The binder covers a surface of a Streptomyces ArsR family transcriptional regulator where β-strands expose a small hydrophobic patch, bordered by a loop and helices rich in charged side chains. The binder is an antibody Fv.

Target sequence: MNREGPVVLVDGEGVPVPEPLGKLIGFARARILILLDTPRSTSDLVALGGQALGSVGNHLKVLRDACLVERQRVGRSVLYRRTDVGEIIVKASER

Starting design: VH: QVQLQQPGAELVKPGASVRLSCKASGYTFTSNSMYWVRQRPGQGLQSIGGIKLLTDKINFNERFKTKATLTVDKSSSIAYLQLNSLTSEDSAVYYCTRDSRSTPWEGLPYWGQGTLVTVSA VL: DIQMTQTTSSLSASLGDRVTISCRASQDISKFLNWYQQKPDGTVKLLIYYTDQLQSGVSSRFSGSGSGTDYSLTIKNLEQEDIATYFCQQSGSTPVTFGGGTKLEIK

Co-folded model of the target and the binder:
Amino acid sequence: MNREGPVVLVDGEGVPVPEPLGKLIGFARARILILLDTPRSTSDLVALGGQALGSVGNHLKVLRDACLVERQRVGRSVLYRRTDVGEIIVKASER
Amino acid sequence: QVQLQQPGAELVKPGASVRLSCKASGYTFTSNSMYWVRQRPGQGLQSIGGIKLLTDKINFNERFKTKATLTVDKSSSIAYLQLNSLTSEDSAVYYCTRDSRSTPWEGLPYWGQGTLVTVSA
Amino acid sequence: DIQMTQTTSSLSASLGDRVTISCRASQDISKFLNWYQQKPDGTVKLLIYYTDQLQSGVSSRFSGSGSGTDYSLTIKNLEQEDIATYFCQQSGSTPVTFGGGTKLEIK
């Protein structure tokens, strides 16, 4: 219930961001972590989230340094994905 | 080595329920997701659904969400698929399968041998 | 749920041939497309994941390509052990879904 009230949806492209997660790590960064429910490239995150490439890159660096996100080269692509810790933090914030 | 052990066959009557087991070994059971796939005679593979064991999140293929229940026994490393209100159309082979990581984006590299379910009067 | 279509249900070819199996998704799946081989005995094996990444232990005779909604699997230098049914599967959206399969027979 609580996570439905504070959600901000822009142009219908966003995924609901749990308010506790947004307050904890910032809403822009939380949105990126939510979008990583599936592995994504930086350009995918820009297209889905609407933040500038540099901003997305900065958030990913913070998330990686905190061990919430990892990156993997797959062929010619670089994909980002949640770590197990990242999965657990998202799950906990949806209570 | 990763192993997913399933019983070879189950014979059940129409209208009954059955609970199929998949015993996992050779890895940390809670590190991965478990998926269930149905194959009717002469037909292709149909995804039933999966459970992410790290978070207990369940995702069903829409056509199975009222037919099937997914559960696990983490202490014994067993995943279960329960099928309800069985009809002859539920006669099929049922596979359990495991992803590489906590998501299926790298495909499903580990498969059980399948359980043949026969629904007959 | 995303629909996966393999329009060719069966295919006959000769040893040494090159064959291509097609797969189409009902919406863009961002290259999250995997290929499986099912032998006549029911054994299922992952061949390729993420469109074109060869699974460990799989022959380099197998290759994949595609983007958006259209994907393909290519098998070159067909061998007797390639007699099987081949399934595509999307993993870009939950729940994962399979194509109907393409049965390969060797003359």

Every structure here, and every gain, loss or tie, is computed rather than measured. Binder residues carry H: or L: for the heavy or light chain, numbered sequentially along each, while target residues have no prefix. Each step edits the parent sequence, the best design so far.

At the outset, H:W105, L:F32 and L:Y50 gather around L79 on the strands, while CDR-H2 lies against the helix bearing D84, E87, I88 and K91.

## Step 1: Two aromatic rings

Q: Does H:W105Y + L:Y50T reduce binding to the target?

A: Yes, predicted binding falls sharply, and the parent sequence stays. Both original rings rest on V74 and L79, and the tryptophan also reaches P39 and Q72. Smaller side chains may leave this patch poorly covered, but the variant has no reliable pose to inspect.

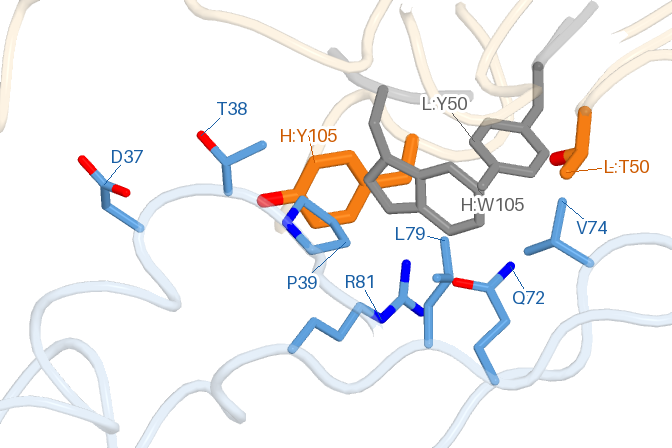
H:W105Y + L:Y50T near P39, V74 and L79, with old side chains gray, new ones orange and target residues blue. The close-ups each come from a single predicted structure, whose polar contacts are dashed; only those that persist from model to model count as bonds in the text.

## Step 2: Charges in CDR-H2 and CDR-L3

Q: Should we expect H:D56E + L:P95K to boost binding?

A: Yes, a boost is predicted, and both edits enter the parent sequence. H:D56 only grazes K91, and neither new residue holds a lasting contact. The binder shifts, letting H:K52 hydrogen-bond to the D37 backbone and H:P104 meet R81, while H:E106 loses its bond to Q72. The benefit appears indirect.

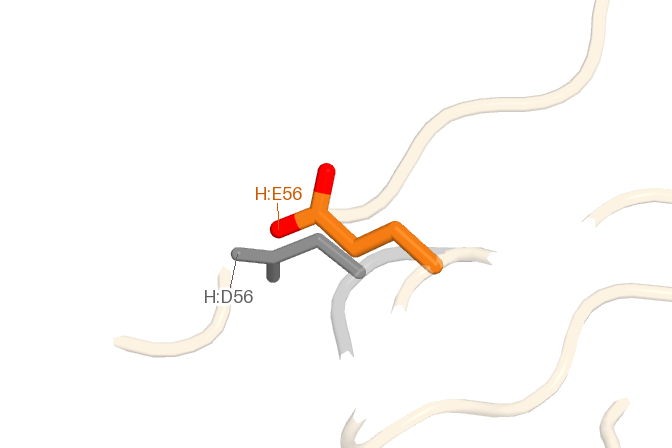
H:D56E, with no target residue near enough to draw.

## Step 3: Against the helix

Q: How does H:L54M + H:T55L affect affinity?

A: Computed affinity decreases greatly, so neither edit is kept. H:L55 preserves the threonine's contacts with E87 and K91, but H:M54 touches only D84, giving up I88. The pose moves, undoing the contacts gained in step 2. The bulkier pair may fit the helix less well.

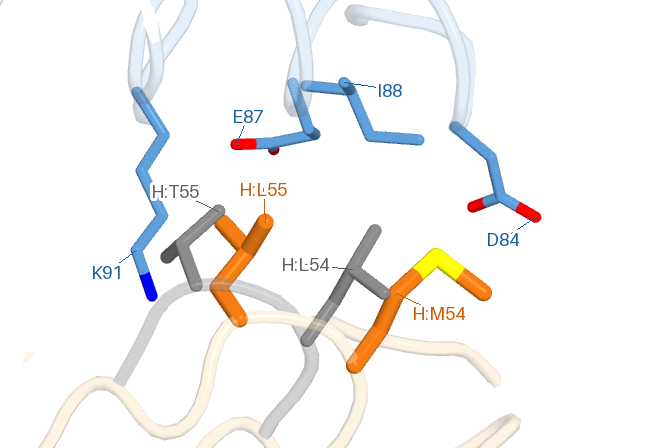
H:L54M + H:T55L beside D84, E87, I88 and K91.

## Step 4: Charges on the heavy chain

Q: Would you expect H:N59R + H:W105E to loosen the binder's hold?

A: Yes, the modelled hold loosens considerably, and the pair is dropped. Each edit makes a salt bridge, H:R59 with D37 and H:E105 with R81. However, the tryptophan's packing against Q72, V74 and L79 disappears, as does the bridge from H:K57 to D37. The new ion pairs apparently cannot repay those losses.

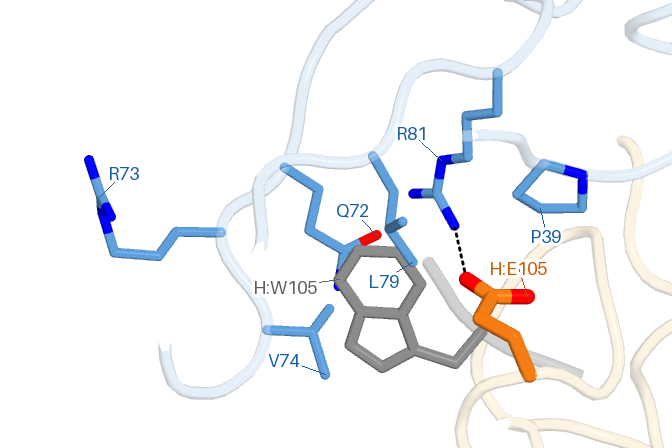
H:W105E among P39, Q72, V74, L79 and R81.

## Step 5: Around V74

Q: What's the likely effect of H:W105I + L:Y49H + L:Y50L?

A: A large loss in binding is predicted, leaving the parent sequence unchanged. The framework residue L:Y49 merely brushes V74, whereas H:W105 and L:Y50 cover it, the latter also hydrogen-bonding to S77. No dependable pose emerges. Isoleucine and leucine lack both ring and hydroxyl, so hydrophobicity alone may be insufficient.

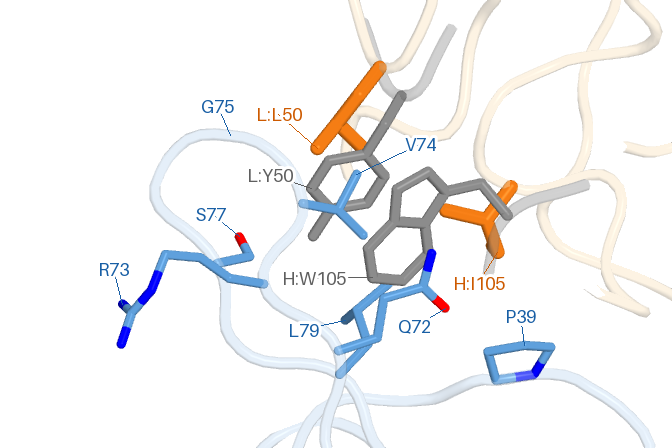
H:W105I + L:Y50L near Q72, V74, S77 and L79.

## Step 6: Two polar residues

Q: Does H:S31R + L:Q53G reduce binding?

A: Yes, predicted binding drops steeply, and both edits are discarded. In the parent sequence, H:S31 of CDR-H1 hydrogen-bonds to D84 and L:Q53 leans on V74. Arginine may be too large despite its complementary charge, and glycine has no side chain to pack, but the variant's placement is too uncertain to tell.

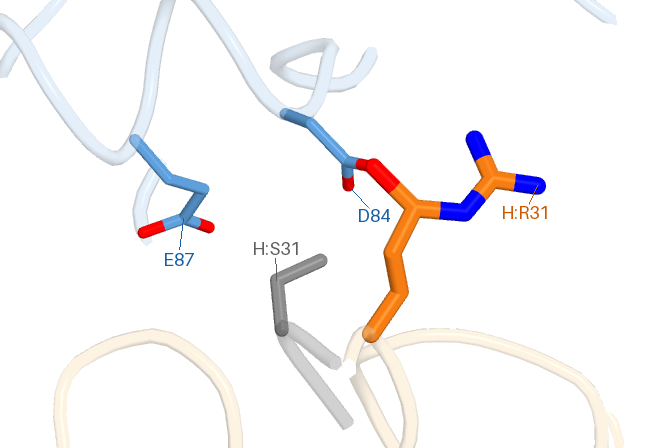
H:S31R beside D84 and E87.

## Step 7: Along the target's loop

Q: Should we expect H:I58L + L:F32L + L:S93K to boost binding?

A: No, expect about the same binding, so the parent sequence stands. L:K93 gains a salt bridge to D37 and a hydrogen bond to its backbone, while L:L32 keeps P39 and L79 but loses R40. Neither residue at H:58 engages the target. As the pose shifts, H:K52 lets go of D37, suggesting that one lysine simply replaces another.

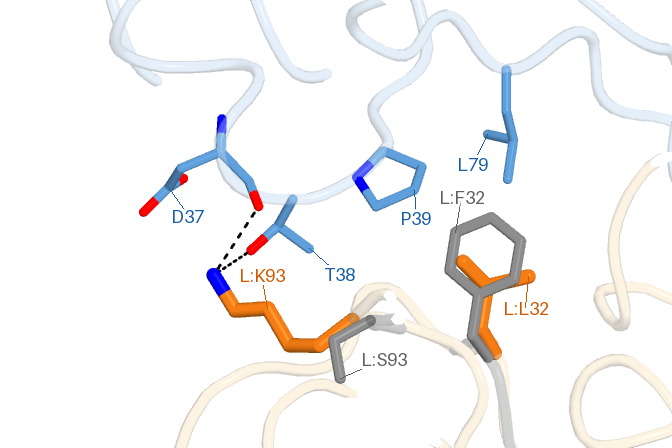
L:F32L + L:S93K near D37, T38, P39 and L79, with the old binder laid onto the new pose.

## Step 8: Both CDR3 loops

Q: What does H:P104F + L:T94N do to affinity?

A: Computed affinity increases greatly, and both edits are carried forward. Where proline touches only R81, H:F104 spreads across E70, R71, Q72, V74, L79, Y80 and R81. L:N94 trades packing against D37 and T38 for a hydrogen bond to D37.

In the shifted pose, H:W105 gives up Q72, V74 and L79, and H:R101 pairs with E70. A flat ring plausibly suits the broad face of the strands, although the two edits' contributions cannot be separated.

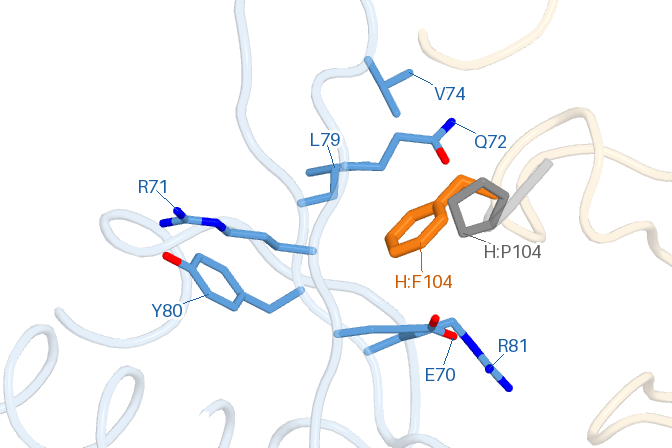
H:P104F with strand residues including E70, Q72, V74, L79 and R81.

## Step 9: A proline and a shorter acid

Q: Would you expect H:L54P + H:E106D to loosen the hold?

A: Yes, the predicted hold is much looser, and the edits are set aside. H:P54 still meets D84 and I88, and H:106 is marginal before and after. H:F104 loses Y80 and H:K52 its packing against E87, but these changes hardly explain so large a drop. Proline might strain the CDR-H2 backbone.

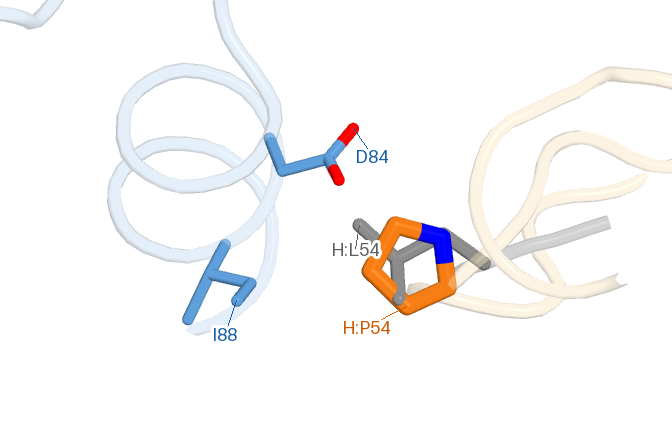
H:L54P next to D84 and I88.

## Step 10: Both CDR2 loops

Q: What's the likely effect of H:T55N + L:Y50H?

A: Expect a heavy loss in binding, so the parent sequence remains. H:T55 lies against E87 and K91, and L:Y50 spans V74, S77 and L79. Asparagine lacks threonine's methyl group, and histidine is shorter and more polar than tyrosine. Either could weaken packing, though there is no trustworthy pose to confirm it.

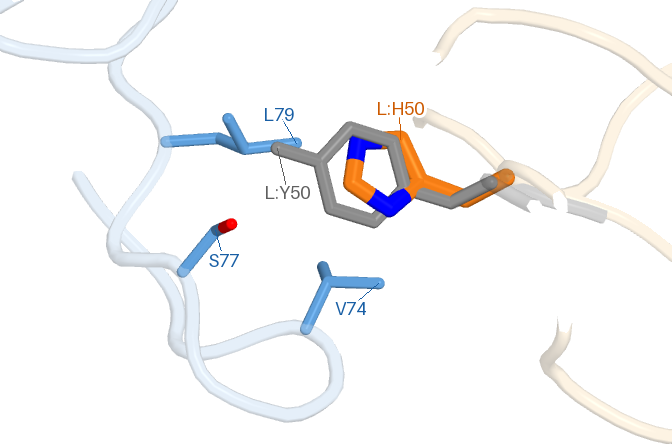
L:Y50H beside V74, S77 and L79.

## Step 11: Charges near the helix

Q: Does H:S31D + H:K57R reduce binding?

A: Yes, modelled binding is far weaker, and neither edit survives. H:D31 loses the serine's hydrogen bonds to D84, plausibly because two acids repel. H:R57 exchanges the lysine's salt bridge with D37 for one with E94 and approaches the positive R82.

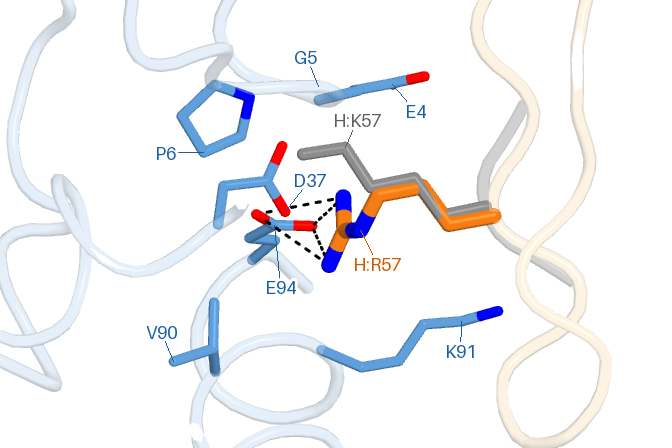
H:K57R with neighbours including D37, V90, K91 and E94.

## Step 12: Exchanging nonpolar and charged residues

Q: Should we expect H:L54K + L:D28L to boost binding?

A: No, expect a steep decline, and the parent sequence is retained. H:K54 forms a salt bridge with D84 but abandons I88, while L:28 stays out of steady contact. Elsewhere, H:F104 loses V74 and H:W105 loses R81. As in step 4, an ion pair seems a poor exchange for packing.

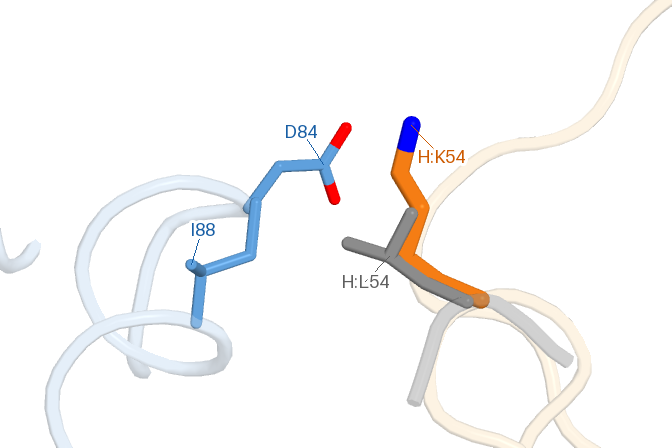
H:L54K beside D84 and I88.

## Step 13: CDR-H1, CDR-H2 and CDR-L3

Q: How does H:N32S + H:I58T + L:G92F affect affinity?

A: There is no discernible effect on computed affinity, so the parent sequence stays. Neither heavy-chain position engages the target. Where glycine only skims T38 and R40, L:F92 rests on V10 and R40 and makes a backbone hydrogen bond to R40. The binder shifts, however, parting H:F104 from V74 and H:W105 from R81, which may cancel the gain.

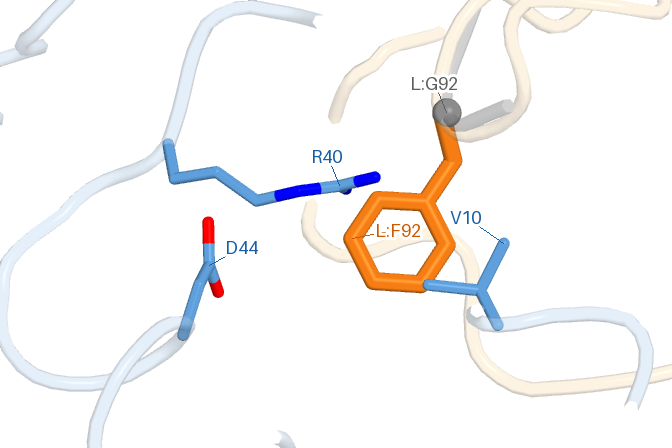
L:G92F near V10, R40 and D44.

## Step 14: CDR-H2, CDR-H3 and CDR-L3

Q: Would you expect H:I58T + H:E106Q + L:G92F to loosen the hold?

A: No, the predicted hold tightens, and all three edits join the parent sequence. L:F92 reaches L48 as well as V10 and R40, and neutral H:Q106 settles against L79, which glutamate scarcely meets. H:T58 still has no lasting contact.

This time H:F104 keeps V74 and H:W105 keeps R81. Removing a charge beside L79 may help, but this variant also omits step 13's H:N32S, so H:E106Q cannot take sole credit.

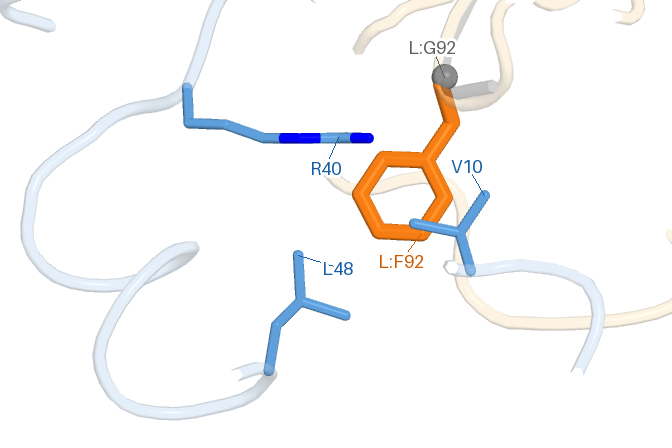
L:G92F near V10, R40 and L48.

## Step 15: Within CDR-L2

Q: What's the likely effect of L:Y50R + L:Q53Y?

A: A large loss in binding is predicted, and the pair is rejected. L:R50 retains L79 but loses V74 and the hydrogen bond to S77. L:Y53 picks up V74 and bonds to the G75 backbone, yet H:F104 loses V74 and H:W105 loses R81. A nearby tyrosine seems no substitute for the original.

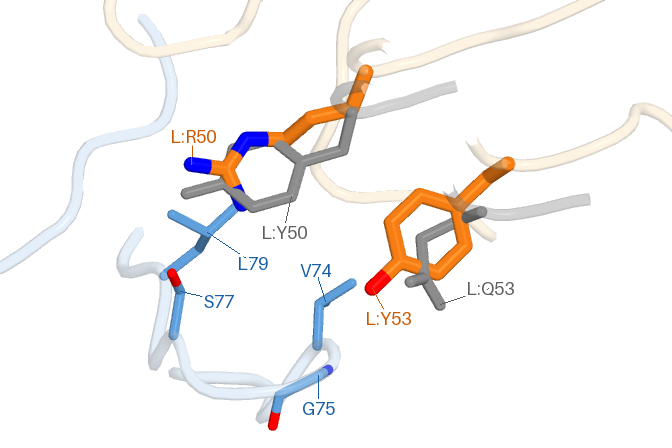
L:Y50R + L:Q53Y beside V74, G75, S77 and L79.

## What the predictions favor

The best design comes from step 14 and is predicted to bind far better than the start. It carries H:D56E + H:I58T + H:P104F + H:E106Q + L:G92F + L:T94N + L:P95K.

Final design: VH: QVQLQQPGAELVKPGASVRLSCKASGYTFTSNSMYWVRQRPGQGLQSIGGIKLLTEKTNFNERFKTKATLTVDKSSSIAYLQLNSLTSEDSAVYYCTRDSRSTFWQGLPYWGQGTLVTVSA VL: DIQMTQTTSSLSASLGDRVTISCRASQDISKFLNWYQQKPDGTVKLLIYYTDQLQSGVSSRFSGSGSGTDYSLTIKNLEQEDIATYFCQQSFSNKVTFGGGTKLEIK

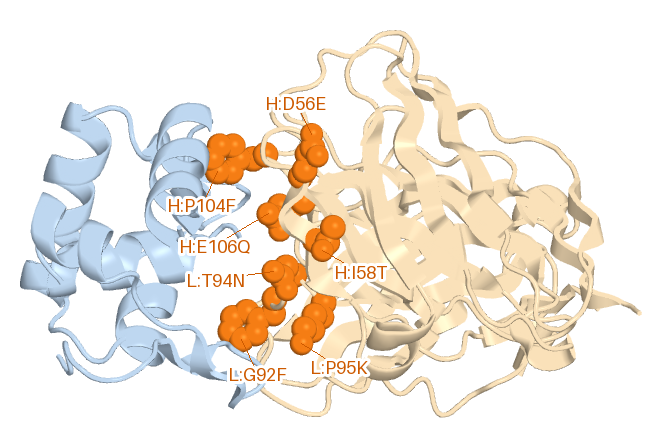
The final complex, with the target pale blue, the binder pale orange and side chains that differ from the start as orange spheres.

Because every step combines edits, preferences at single positions are inferences. On the strands, the predictions favor aromatic cover: phenylalanine at H:104, tryptophan beside it at H:105, and tyrosine at L:50 spanning V74 and L79 while bonding to S77. A neutral glutamine suits H:106. Around the target's loop, they favor a hydrophobic L:32, a hydrogen-bonding asparagine at L:94 and, depending on the accompanying edits, phenylalanine at L:92.

Along the helix, they favor serine at H:31 for D84, lysine at H:52 for E87, leucine at H:54 for I88 and threonine at H:55 for K91. They argue against replacing the rings at H:105 and L:50, putting a charge at H:31, disturbing H:54 and H:55, or buying a salt bridge at the cost of nonpolar packing.